The binder covered a largely helical patch on its target, PTS sugar transporter subunit IIA from Succinimonas, where exposed hydrophobic side chains lay among polar and charged ones.

Target sequence: MFDLSSILKKNGVMSPVLCYSRKKIFEIIAAQGASLTGLSNTEIITGLNSREKIGTTYIQNGFALPHMIIPDSAAESAVFLVLENPISYGQMEDIKADIILALFLHQDTVEEDADTIEETSLILSDIAITKSIRSLRNIPNQIYLLIVNVCAREKSS

Starting minibinder sequence: MKTLVEQFDEIFKLLLRDLQVEIRIKLRKLERTKDPKKREEIIEQIENLYKNFPSAARDDFKEFIEEVKKQ

Structure prediction before any mutation:
Amino acid sequence: MFDLSSILKKNGVMSPVLCYSRKKIFEIIAAQGASLTGLSNTEIITGLNSREKIGTTYIQNGFALPHMIIPDSAAESAVFLVLENPISYGQMEDIKADIILALFLHQDTVEEDADTIEETSLILSDIAITKSIRSLRNIPNQIYLLIVNVCAREKSS
Amino acid sequence: MKTLVEQFDEIFKLLLRDLQVEIRIKLRKLERTKDPKKREEIIEQIENLYKNFPSAARDDFKEFIEEVKKQ
Repeated sequence: MFDLSSILKKNGVMSPVLCYSRKKIFEIIAAQGASLTGLSNTEIITGLNSREKIGTTYIQNGFALPHMIIPDSAAESAVFLVLENPISYGQMEDIKADIILALFLHQDTVEEDADTIEETSLILSDIAITKSIRSLRNIPNQIYLLIVNVCAREKSS
Repeated sequence: MKTLVEQFDEIFKLLLRDLQVEIRIKLRKLERTKDPKKREEIIEQIENLYKNFPSAARDDFKEFIEEVKKQ
């Protein structure tokens, strides 16, 4: 069962991040993801781009959810980025993101827990939550605690 | 060292897998959705995904979708 709090580590939250393109964001994610999953940087960049080609992973309110399927032998992982400035994320220039949750998940998790993953993304991309995340941009440990708290409330409901 | 053919095959397999996974997710959601308005929204999402199929396969998929709409 998908549970963001079980795969996101404190050092997996990077904020603030100064970056001007989605290409660079995926490179930053791949560097962290390679350490976490054991996959190469190239494998991760290819996987994230492959998923984006079939439809944007932008959600709402500046929040995007790039993700990819990893082999069952690799550890499921997450990376959370908060950017200093919003960047163009989709095909259209007016789609901008500054809060990025990258997920590295097994195929069964993506397929079987799709509703739970969507619910988590909608909660984290809520306007009040994104405002709180941005207010904590310079205190990434507090962003981590906010995410864990959100995940704990979701489990208890 | 991977050959160019091997590199191409890996990229192509990855793209097809991701597309299949996304379509399967939406088909499972459709099977558990009864509200006609919500079913129509899911069908539109599936139709948007199939535009990523090669043109040779799109007619077969369109026929599949038309059968799904009758349910």

The binder's second helix supplied nearly the whole interface. Its Arg17 and Val21 rested on the target's strand residue Ile69, its Leu19 and Glu22 on target Ile54, and its Ile25 on target Val110, Glu111 and Ala114. Binder Asp18 hydrogen-bonded to target Ser50. Salt bridges joined binder Glu22 to target Arg51, and binder Arg24, Arg28, Lys29 and Arg32 to the target's acidic stretch of Glu111, Asp115 and Glu118.

All structures and outcomes here are a model's predictions, plausible but never measured. Each variant was made by swapping binder residues in the incumbent, the best design up to that point.

## Variant 1

Under Leu19 to Val and Val21 to Met, predicted affinity fell, and the starting design stayed. The model could not place this variant reliably. Valine may have been too short to reach target Ile54, or methionine too long for the space among target Ile69, Gln107 and Glu111.

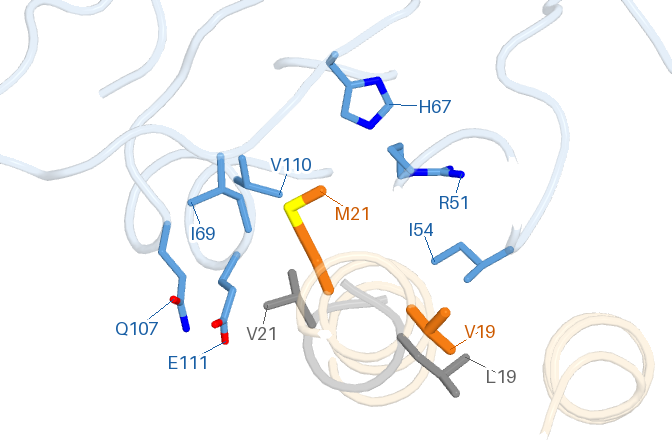
Val21 to Met and Leu19 to Val, overlaid on the earlier pose near target Ile54, Ile69 and Glu111, with old side chains gray, new ones orange and target residues blue. These views use one predicted model apiece and draw its polar contacts as dashes; the text follows the consensus of the predictions, so the two can differ.

## Variant 2

With Val21 to Ile, Lys29 to Leu and Asn52 to His in place, predicted binding was weaker than the incumbent's. Again no dependable pose emerged. Isoleucine might have crowded the site that valine filled, and leucine could not replace lysine's salt bridge to target Glu118.

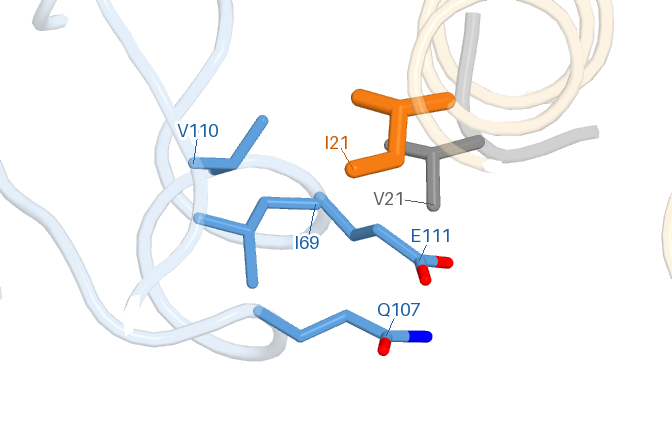
Val21 to Ile, overlaid on the earlier pose beside target Ile69, Gln107, Val110 and Glu111.

## Variant 3

Carrying Asn52 to His and Glu63 to Lys, the binder was predicted to outperform the incumbent, and replaced it. In the third helix, Asn52 had only grazed target Lys53 and Ile54, whereas the histidine ring settled against Ile54. Position 63 made no lasting contact either way. The added packing plausibly helped, which cast suspicion on the other swaps in variant 2.

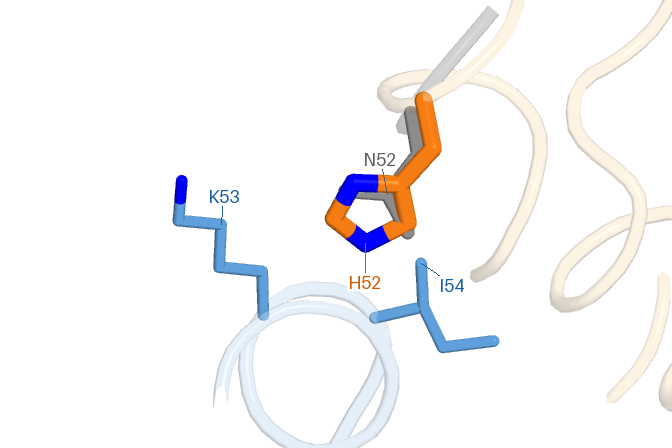
Asn52 to His, beside target Lys53 and Ile54.

## Variant 4

Under Lys26 to Arg and Leu49 to Phe, computed affinity rose, and both swaps were kept. Position 26 remained off the interface, and Phe49 brushed target Ile54 as lightly as leucine had. The contacts did not explain the gain.

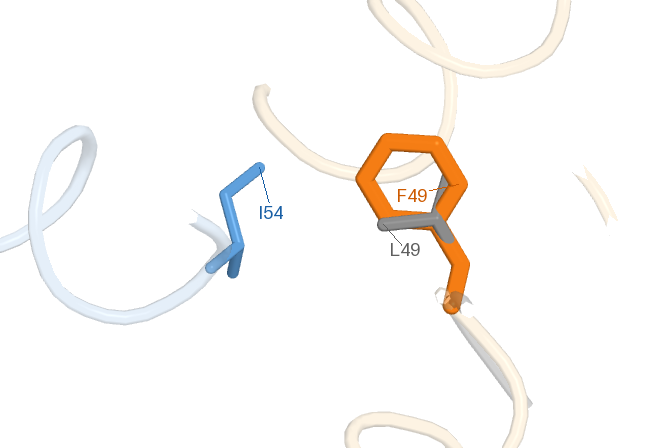
Leu49 to Phe, near target Ile54.

## Variant 5

With Lys13 to Glu and Arg58 to Tyr, predicted binding was about the same, so the incumbent stood. Neither position engaged the target. Elsewhere, binder Glu22 traded its packing on target Ile54 for a hydrogen bond to target His67, while binder Phe49 leaned onto target Arg51 and Ile54.

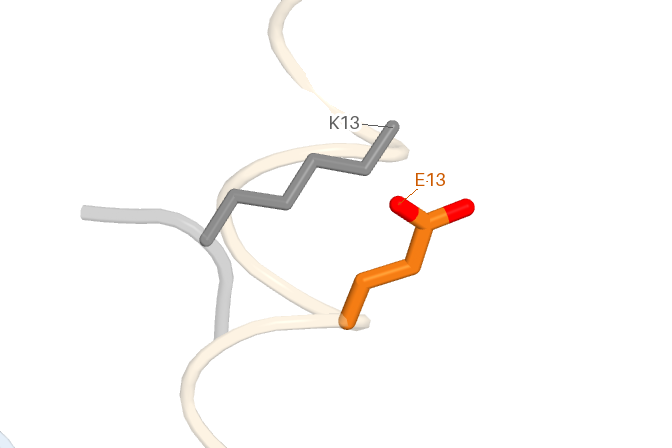
Lys13 to Glu, with the old binder overlaid on the new pose and no target residue near enough to draw.

## Variant 6

The binder bearing Arg24 to Tyr and Ile25 to Asn was predicted to fall far short of the incumbent. Its position on the target was uncertain. Tyrosine lacked the charge that had paired with target Glu111, and asparagine put a polar amide where a hydrocarbon had covered target Val110 and Ala114. Either could have been costly.

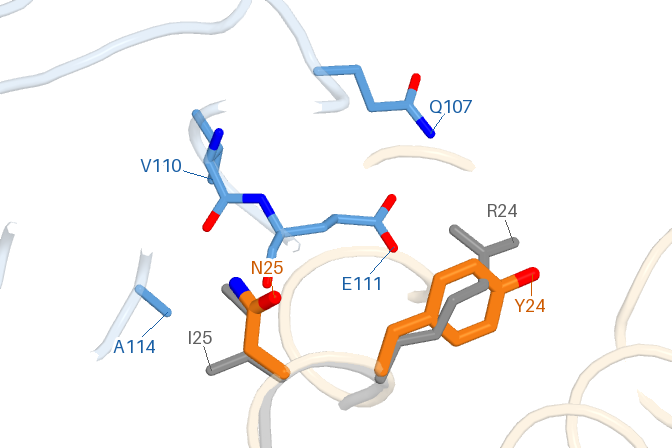
Ile25 to Asn and Arg24 to Tyr, overlaid on the earlier pose by target Val110, Glu111 and Ala114.

## Variant 7

Under Asp18 to Lys, Leu19 to Val, Val21 to Ile and Arg28 to Pro, predicted affinity dropped sharply. No trustworthy complex was obtained. Proline, which has no backbone amide hydrogen, may have disrupted the binding helix as well as removing a salt bridge to target Glu111. Lys18 also brought a positive charge near target Arg51.

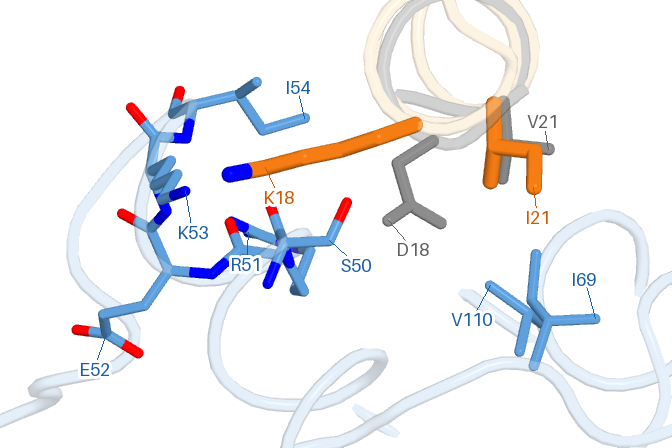
Val21 to Ile and Asp18 to Lys, overlaid on the earlier pose near target Ser50, Arg51, Ile69 and Val110.

## Variant 8

With Leu19 to Trp and Ile25 to Val, modelled binding was much weaker than the incumbent's. Leu19 had by then only skimmed target Ile54; tryptophan pressed against it and hydrogen-bonded to target Ser50. The shorter Val25 kept target Val110 and Ala114 but lost Glu111. Binder Arg17 left target Ile69 and binder Asp18 lost its bond to Ser50, although other contacts formed. New contacts were thus no guarantee of a better prediction, perhaps because they came at the expense of the original fit.

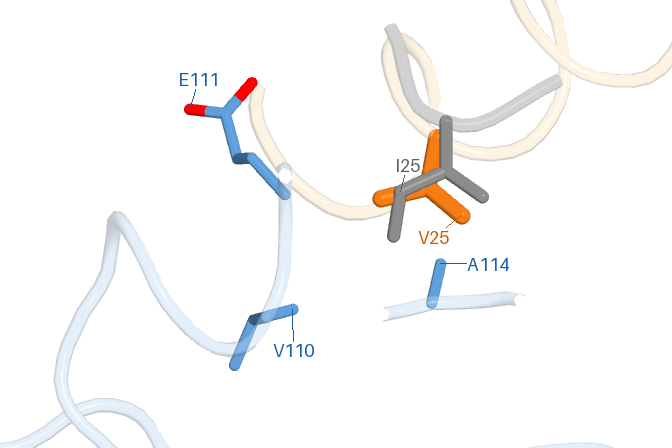
Ile25 to Val, facing target Val110, Glu111 and Ala114.

## Variant 9

Carrying Leu16 to Phe, Glu22 to Ile, Arg24 to Ser and Ile25 to Leu, the binder was predicted to trail the incumbent by a wide margin. The model found no convincing placement. The new side chains could not form the salt bridges to target Arg51 and Glu111, a likely cost that obscured whether leucine could stand in for Ile25.

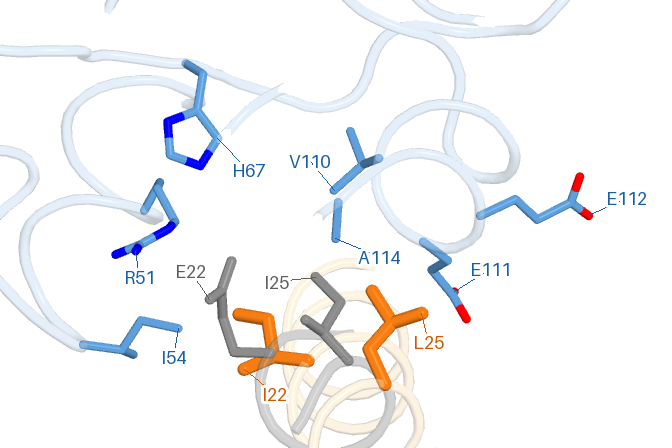
Ile25 to Leu and Glu22 to Ile, overlaid on the earlier pose near target Arg51, Ile54, Val110 and Glu111.

## Variant 10

Under Leu14 to Thr, Asp18 to Asn, Glu41 to Gln and Lys70 to Asn, predicted affinity improved, making this the incumbent. Only position 18 touched the target. Asparagine preserved aspartate's hydrogen bond to target Ser50 and also lay against target Arg51. A negative charge there therefore seemed unnecessary, though the gain could not be assigned to one swap.

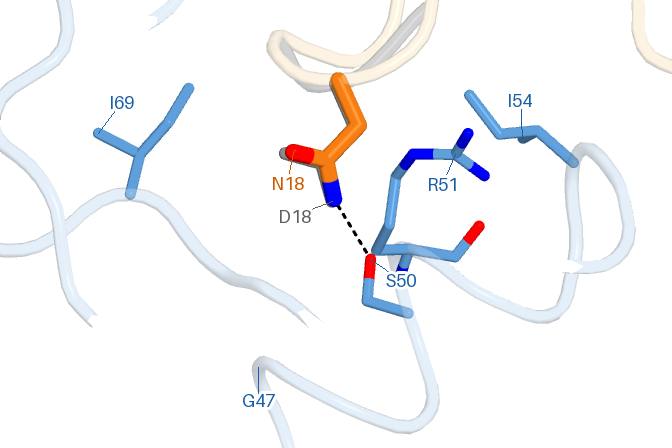
Asp18 to Asn, near target Ser50, Arg51 and Ile54.

## Variant 11

With Asn18 to Met, Lys29 to Arg and Arg32 to Trp, binding was expected to be far weaker than the incumbent's. The pose was unresolved. Arg29 conserved its position's charge, but methionine gave up the amide that had bonded to target Ser50, and tryptophan could not form a salt bridge to target Asp115.

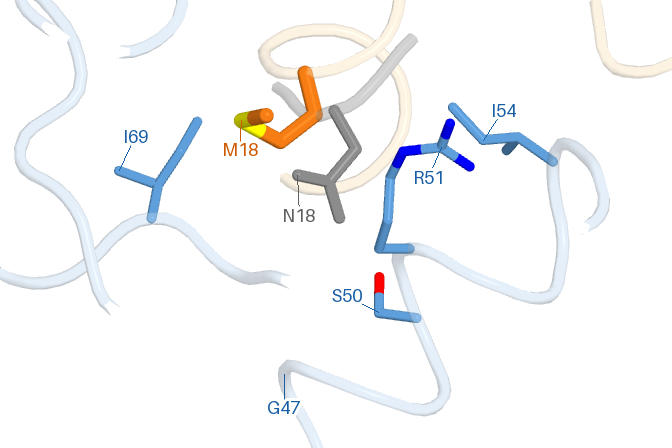
Asn18 to Met, overlaid on the earlier pose near target Ser50, Arg51 and Ile69.

## Variant 12

The binder with Leu16 to Glu, Arg17 to Gln and Ala57 to Leu surpassed the incumbent in predicted binding and took its place. Gln17 retained arginine's packing on target Ile69 and added a hydrogen bond to target Gln107, a natural pairing of amides that may have contributed. Glu16, in a loop, just reached target Ser50, and Leu57 stayed clear. Binder Leu19 and Val21 gained packing on target Ile54 and Val110, respectively, while binder Asn18 lost its bond to Ser50.

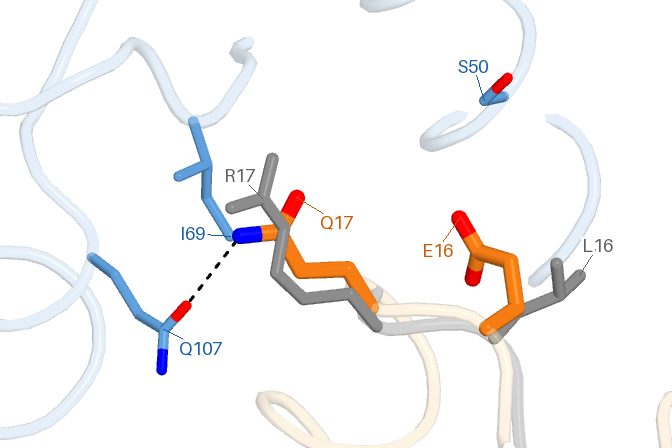
Arg17 to Gln and Leu16 to Glu, near target Ser50, Ile69 and Gln107.

## Variant 13

Under Glu31 to Gln, Ile43 to Val and Tyr50 to Glu, computed affinity hardly moved, and the swaps were not kept. None of these positions held the target before or after, consistent with the small effect.

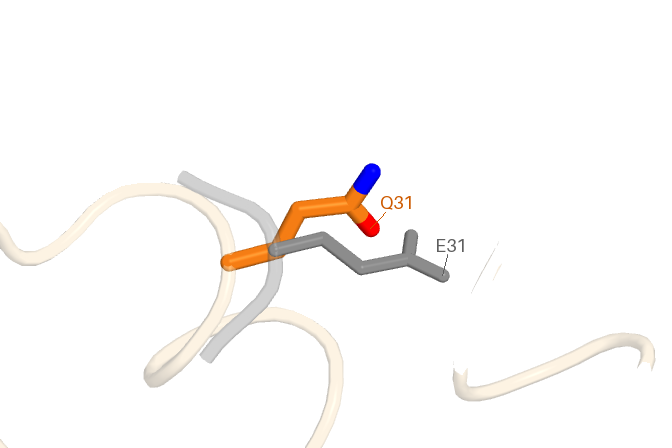
Glu31 to Gln, with no target residue near enough to draw.

## Variant 14

With Asn18 to Tyr and Arg28 to Asn, predicted binding roughly matched that of the incumbent, which remained. Asn18 had lain on target Arg51 and Ile54; tyrosine spread across target Ser50, Arg51, Met68 and Ile69, and hydrogen-bonded to the Ile69 backbone. Asn28 lost the salt bridge to target Glu111, and binder Val21 slipped off target Val110. Gains and losses may have cancelled, or both may have been minor.

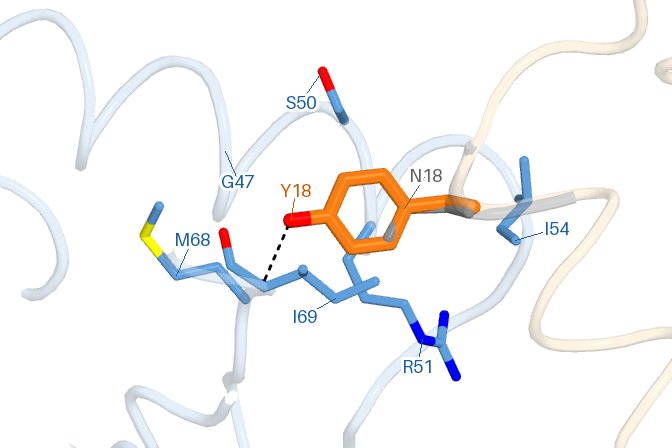
Asn18 to Tyr, among target Ser50, Arg51, Met68 and Ile69.

## Variant 15

Carrying Glu16 to Phe and Arg24 to Tyr, the binder was predicted to do far worse than the incumbent. Phe16 lost a faint contact with target Ser50. Tyr24 still lay against target Glu111 but could not pair with its charge, and binder Arg28 exchanged its own salt bridge for a hydrogen bond to that residue's backbone. Leaving the carboxylate without either partner was a likely cause, although contacts around target Ser50 and Ile54 also shifted.

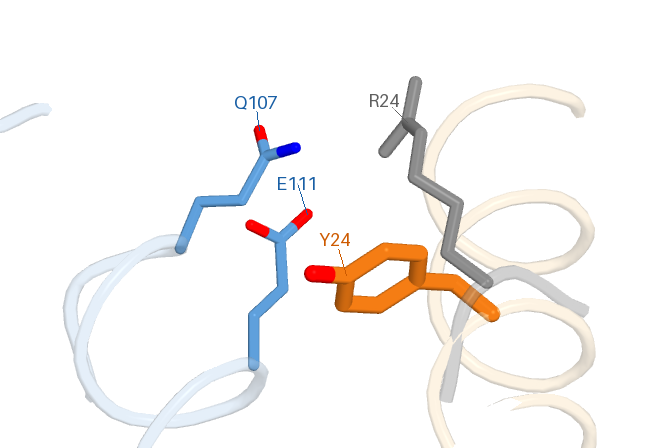
Arg24 to Tyr, beside target Gln107 and Glu111.

## Variant 16

Under Asn18 to His, Arg24 to Ser, Ile25 to Val and Arg28 to Ala, predicted affinity fell steeply. Like tyrosine, His18 reached target Met68 and bonded to the backbone of target Ile69. However, Ser24 and Ala28 let go of target Glu111, as did binder Val21, and Val25 no longer covered target Val110. The contrast with variant 14, which had kept Arg24 and Ile25, suggested that one or both mattered.

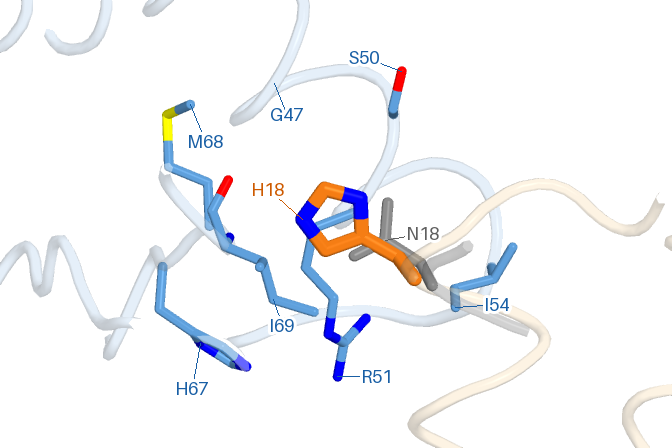
Asn18 to His, near target Gly47, Arg51, Met68 and Ile69.

## What the target wants

The best design was variant 12, which accumulated the swaps of variants 3, 4, 10 and 12 and was predicted to bind far better than the start.

Final sequence: MKTLVEQFDEIFKTLEQNLQVEIRIRLRKLERTKDPKKREQIIEQIENFYKHFPSALRDDFKKFIEEVKNQ

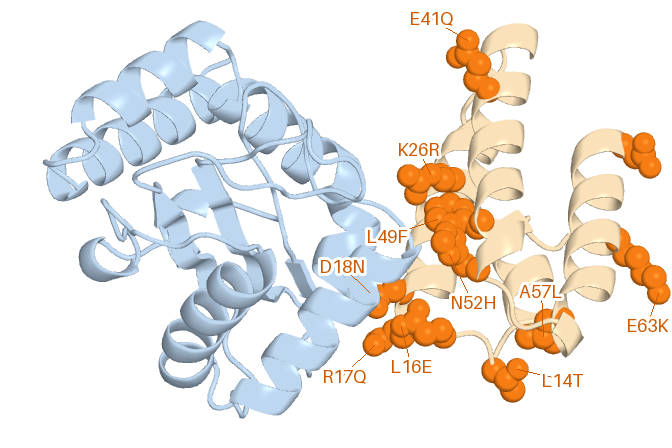
The final complex, with the target pale blue, the binder pale orange and side chains that differ from the start as orange spheres.

The predictions favored a hydrophobic center on the binder's second helix: Leu19 against target Ile54, a compact Val21 between target Ile69 and Val110, and Ile25 over target Val110 and Ala114. Around it, they favored complementary charges, with binder Glu22 facing target Arg51, Arg24 and Arg28 facing target Glu111, and Arg32 facing target Asp115. At the rim, they favored designs with neutral polar side chains: binder Gln17 by target Gln107, Asn18 by target Arg51 and His52 on target Ile54.

The changes to avoid, by these predictions, were reshaping binder positions 19, 21 or 25, putting proline in the binding helix, and removing the charge at position 24. Every variant lacking Arg24 had far weaker predicted binding, whereas Arg28 could be given up alongside Tyr18, and the Lys29 salt bridge was absent from the final interface. Since swaps always came in groups, these preferences remained inferences about each individual position.